Side-chain replacements in a minibinder modelled against YqcF

Target, the Bacillus subtilis immunity protein YqcF: MGVTQENKVIARTVLGAFGGKPKVTKYWDDNKNSSIDILSVSDQPQEGITSYSTLGLSDHSINYEVNGTPLRIEIVAAMESASDIYANVLSTCAFNIINSNFTCAPGVIFKNVISMYDQETDMKHIMFVPPFLWEEDLELLEFSNKNVTWLMALPISEGELQVAEKHGSDYLQDLLESKQIDIFDIKRESVV

Starting binder, 79 residues: MLSFEQVKKMARKVLEKDGISEKKVKRSERLAKELFKILGVDSITESQADTLIYNLLLASLFGVPSKEFLEFMEKEFRR

Predicted starting complex, target first:
């Protein structure tokens, strides 16, 4: 059963961070071999925005340890509620980790995970960043067999990907912050 | 596949360990039973049971009305 003590603590922590009235929906990979539950809350952190978190992604390795203890992640995001694809985007990110043994850390970019659902968008990719919307609420969780933290999925454009590849993801993150991008608008303008 | 009785036991164990009151645990068991009736099934998959139990736990914590809960779960399981 996937509703473990660890995953209950994760769910309660996320809900404390988001507030609101939660729902949990299950997503399957194309082969129906793997699944991921995604918690969502409408109108959080503000009206017209939906917040999301994976539940149980941290059951899977990202091939990273700190002092001999596995460090693992759950993915969080917030996006305009009118976007009907964003939970699917997050599930694809989760399946890259679950099925394909991807590592994930701040500044890592998963390419084309948005554009596979929306061919019209310039925001094609996801970059993972510290969860700055919830930074005091999503503190590291320490369990006996793993530690769990969160990474926030942030849409980036093709041009922004190229900036990160040329100058590094830290440079891109600083640029996005200085330009005060609308992180909730999946159709926001590229900064480059 | 899990029968209603197996799901009921799983749900009770999860909710009790999280400190949910006996009254709310019994309410959750009734909601699960009603969902099986609405869907017309006598069993659900282990994956479905996990999703149901997550939603039962969260509903118990936030007092989600029974009608609202059942409508969402029916839509989710028919998706």

The site comprised the target's N-terminus (M1 to V3), a helix bearing Q5, K8, R12 and L15, and a loop and strand running from K21 to W28, with D37 nearby. The binder faced it with helices 1, 3 and 4. All structures and outcomes described here were computed, and none was measured.

The variant with K17->E and D50->E far outperformed the starting binder in predicted binding and became the working design. In helix 1, K17 had rested against target Q5, whereas E17 hydrogen-bonded to it and formed a salt bridge with target K8. In helix 3, E50 traded contacts with the target's N-terminus for a salt bridge to target K26, despite lying near the like-charged target D37. Pairing acids with lysines probably helped, although neither replacement was isolated.

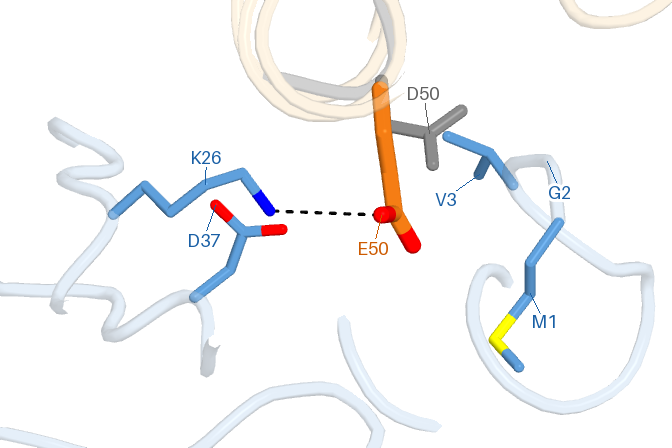
D50->E with target M1, G2, V3, K26 and D37, showing the old side chain in gray, the new in orange and target residues in blue. Dashes in these pictures mark polar contacts in a single prediction; only those that persist from model to model count as bonds in the text.

Relative to the working design, Y54->L, N55->K and E76->Y made the predicted interaction far weaker and were discarded. Binder Y54 had lain against target V3, V24, D37 and L55, while binder N55 and E76 had hydrogen-bonded to the target strand's backbone. The variant could not be placed reliably, so its contacts offered no explanation.

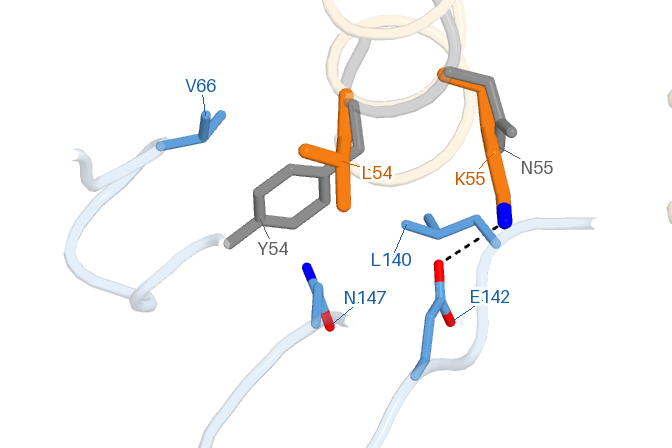
Y54->L and N55->K, with the old binder overlaid on the new pose, and target V66, L140, E142 and N147.

When S66->A and F72->H were applied, predicted binding rose, and both were kept. In helix 4, H72 retained the phenylalanine's contact with target K23 and added a hydrogen bond to the backbone of target V24. Position 66 made no consistent contact in either form. The new bond was a plausible cause, but alanine may also have stabilized the helix.

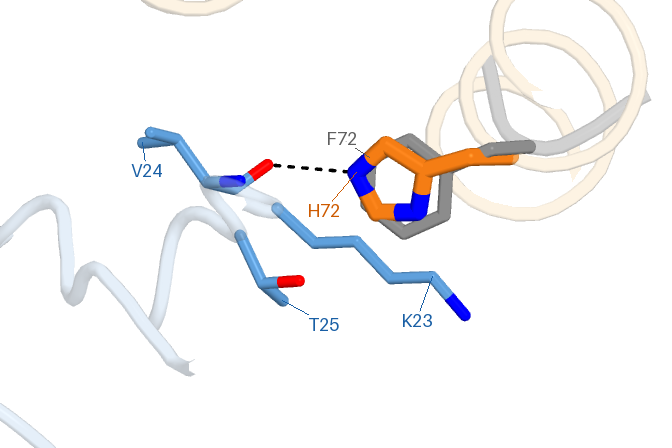
F72->H beside target K23, V24 and T25.

The pair D18->E and S47->D amounted to a loss for predicted binding and was dropped. In helix 1, E18 kept the salt bridge to target R12 and added one to target K8. In helix 3, D47 touched target K26 and W28, as serine had. These contacts did not explain the decline.

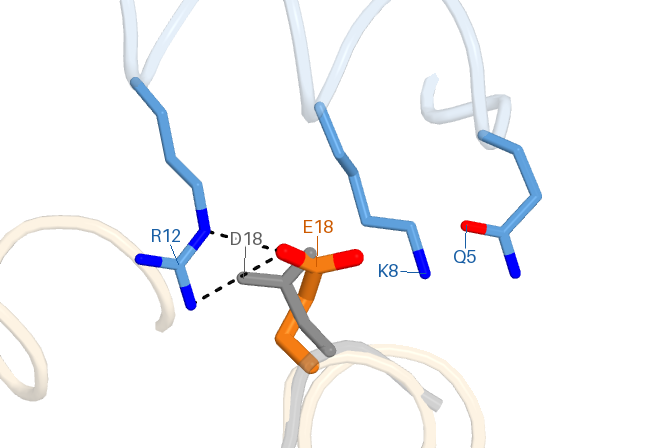
D18->E beside target Q5, K8 and R12.

The variant with L57->F and V64->M outperformed the working design in modelled binding and replaced it. In helix 3, F57 extended the leucine's contact with target K8 to target R12, perhaps because a broad ring suits the hydrocarbon stems of these side chains. Binder loop residue 64 shifted from target K21 to K23, which also gained a salt bridge with binder E68.

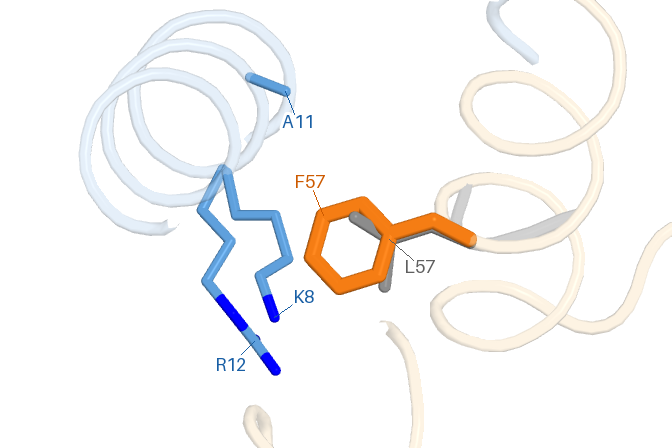
L57->F beside target K8, A11 and R12.

Compared with the working design, Y54->I and F57->L weakened the predicted interaction and were rejected. Binder Y54 had reached target V3, N7, V24, D37 and L55, but I54 met only target M1 and V24. Binder L57 lost target R12, and binder E50 lost its salt bridge. Shrinking two neighbouring side chains may have left the interface underfilled.

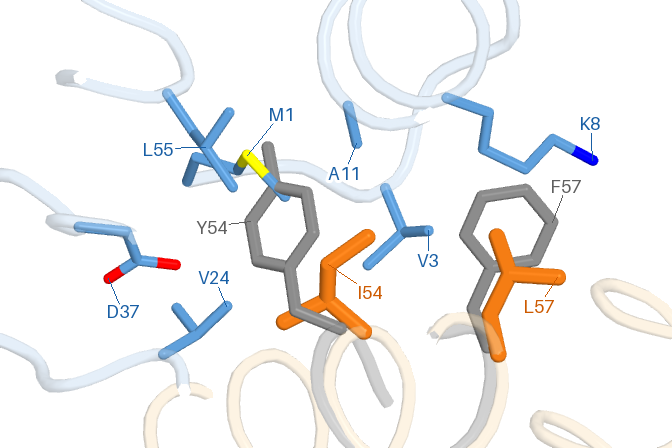
Y54->I and F57->L with target M1, V3, K8, A11, V24, D37 and L55.

With T51->Q and E76->D, computed binding fell, and neither was kept. In helix 3, Q51 exchanged the threonine's hydrogen bond to target D37 for one to the backbone of target V24. In helix 4, the shorter D76 bonded to target T25 instead of the backbone of target K26. The original lengths may have matched their partners better.

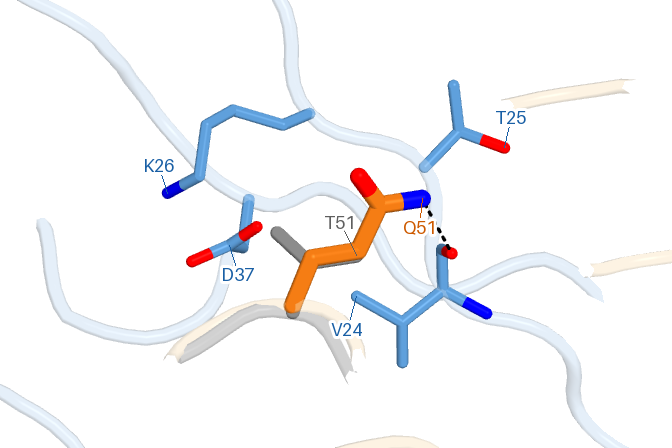
T51->Q beside target V24, T25, K26 and D37.

H72->L with E76->N represented a loss for predicted binding and was set aside. Binder L72 still touched target K23, but its side chain could not hydrogen-bond. Binder N76 took over the bond to the backbone of target V24 and gave up that to target K26, which probably left the strand less well held.

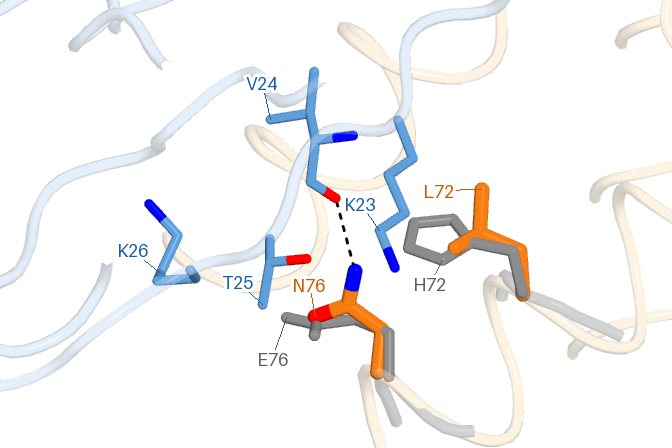
H72->L and E76->N along target K23, V24, T25 and K26.

The variant with Y54->I and H72->F paralleled the working design in predicted binding and was not adopted. Binder I54 kept only target V3 and V24 of the tyrosine's partners, and binder F72 lay against target V24 without a hydrogen bond. Neither the tyrosine ring nor the histidine's bond therefore appeared essential.

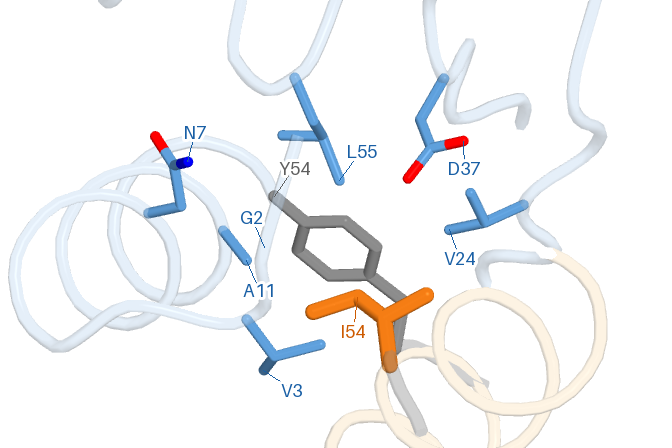
Y54->I among target V3, N7, V24, D37 and L55.

Relative to the working design, D18->E, Y54->I and F62->S strengthened the predicted interaction, and all three were carried forward. Binder E18 formed salt bridges with target K8 and R12, where aspartate had bridged only the latter. Binder I54 made a narrower contact than tyrosine, on target M1 and V24. At the end of helix 3, S62 touched target L15 and K21 instead of K21 and P22, and binder M64 and P65 settled against target K21. Removing the ring may have let that loop approach, but the credit could not be divided.

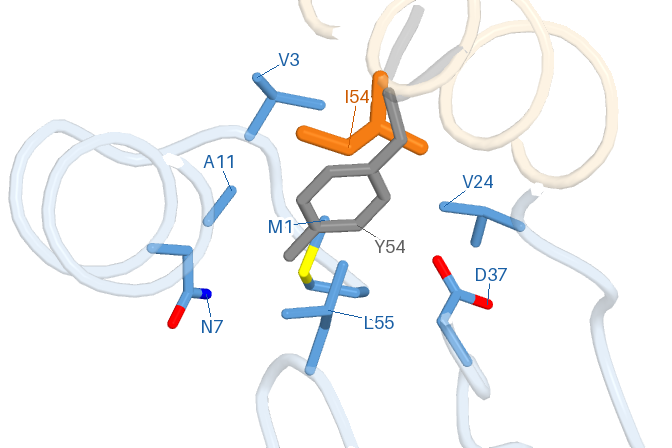
Y54->I with target M1, V3, N7, V24, D37 and L55.

When F57->W and H72->F were applied, predicted binding stayed about level, and the working design stood. Binder W57 added target A11 to its contacts with target K8 and R12, while binder L58 lost A11 and position 72 lost its hydrogen bond. The larger ring may simply have redistributed the packing.

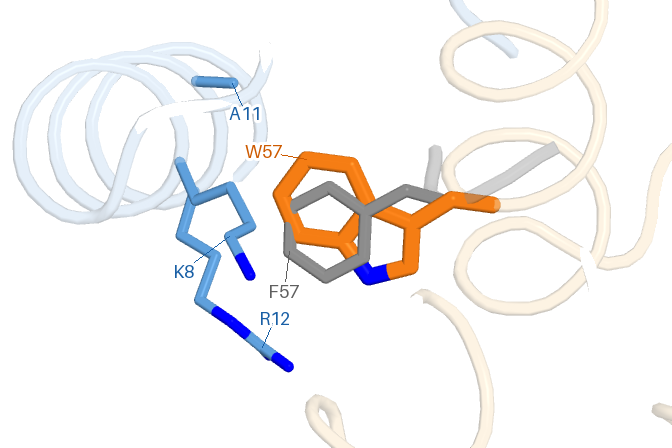
F57->W beside target K8, A11 and R12.

I54->F with H72->F counted as a loss for modelled binding and was discarded. Binder F54 lay against target V3 and N7 instead of M1 and V24, and binder F72 again lacked the histidine's hydrogen bond. Because H72->F had been tolerated in other pairings, F54 was the likelier cause, possibly through its separation from target V24.

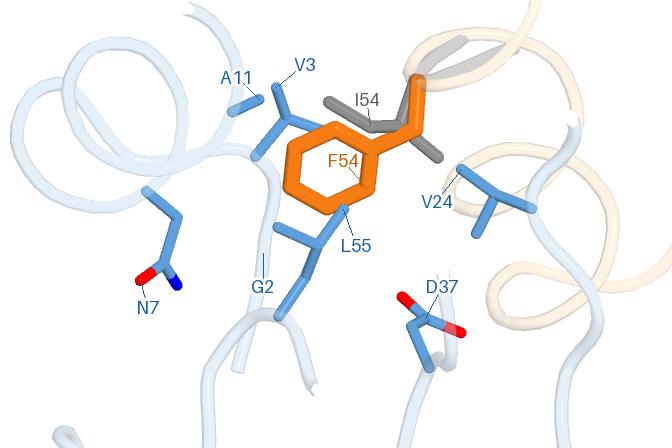
I54->F among target V3, N7, V24, D37 and L55.

The variant with S62->T and H72->F roughly matched the working design in predicted binding and was not retained. Binder T62 touched target L15 and K21, as serine had, and binder F72 substituted packing for the hydrogen bond to target V24. Either small hydroxyl side chain seemed acceptable at position 62.

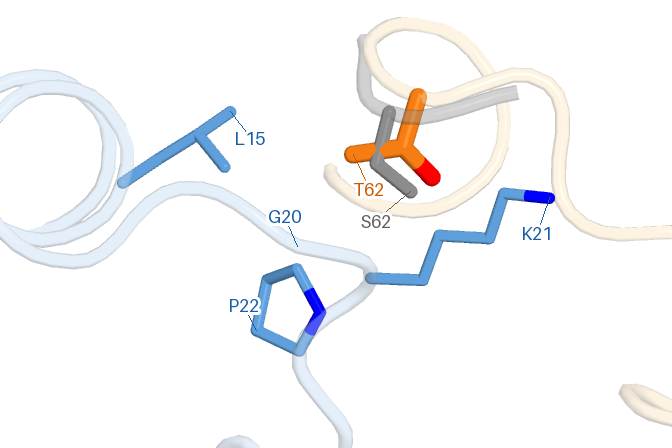
S62->T beside target L15, G20, K21 and P22.

Against the working design, E18->D and E50->D made the predicted interaction neither clearly stronger nor weaker, and were not kept. Binder D18 preserved the salt bridges to target K8 and R12, suggesting that the extra length was unnecessary here. Binder E50 by now only grazed the target's N-terminus, and D50 rested on target G2.

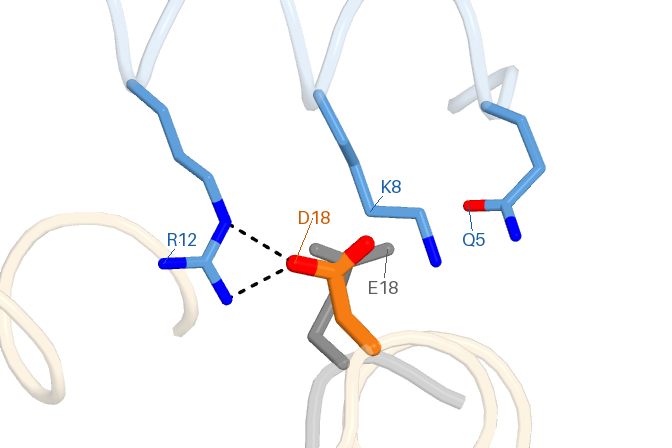
E18->D beside target Q5, K8 and R12.

With N55->W and L61->D, both in helix 3, predicted binding fell sharply, and the variant was rejected. The bulky W55 hydrogen-bonded to the backbone of target P22 instead of V24, and binder I54 also lost target V24. Binder D61 gained a salt bridge to target R12 but gave up the leucine's packing against target R12 and L15. The added charge pair apparently could not offset the disturbed fit.

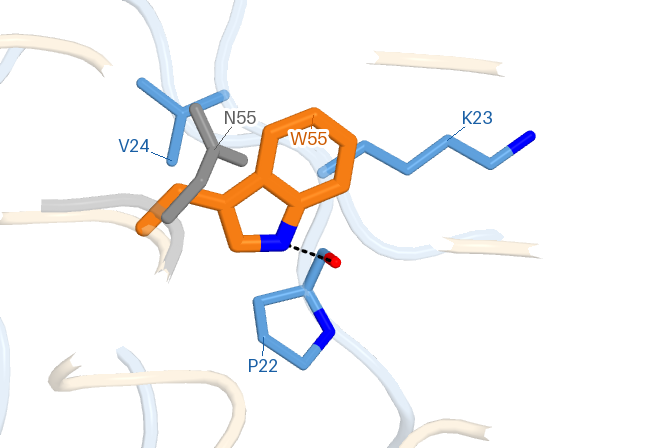
N55->W beside target P22, K23 and V24.

The best design carried K17->E, D18->E, D50->E, Y54->I, L57->F, F62->S, V64->M, S66->A and F72->H. Its interface was modelled with confidence, and its predicted binding was far better than that of the starting binder.

Final sequence: MLSFEQVKKMARKVLEEEGISEKKVKRSERLAKELFKILGVDSITESQAETLIINLFLASLSGMPAKEFLEHMEKEFRR

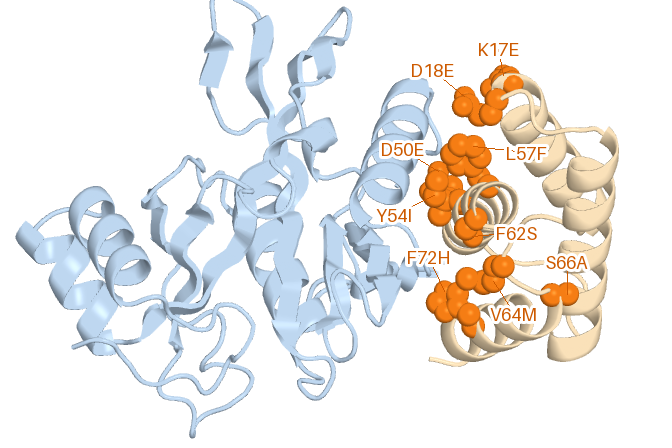
The final complex, with the target in pale blue, the binder in pale orange and side chains that differ from the start as orange spheres.

Overall, the predictions favored a binder that met the target's basic helix with both charge and nonpolar packing. This meant acids at binder positions 17 and 18 facing target K8 and R12, an aromatic ring at 57, and leucines at 58 and 61 over target L15. At binder position 54, tyrosine or isoleucine in contact with target V24 served, the latter when binder F57 was present. A small residue at binder position 62 and methionine at 64 suited the region around target K21.

Along the target strand, the favored designs paired binder E68 with target K23 and hydrogen-bonded to the target backbone through binder N55, H72, E76 and R79, although phenylalanine was tolerated at 72. The predictions argued against lysine or tryptophan at binder position 55, aspartate at 47 or 61, glutamine at 51, leucine or phenylalanine at 54, and replacing E76. Each of these was tested alongside other replacements, so the individual cautions remain inferences.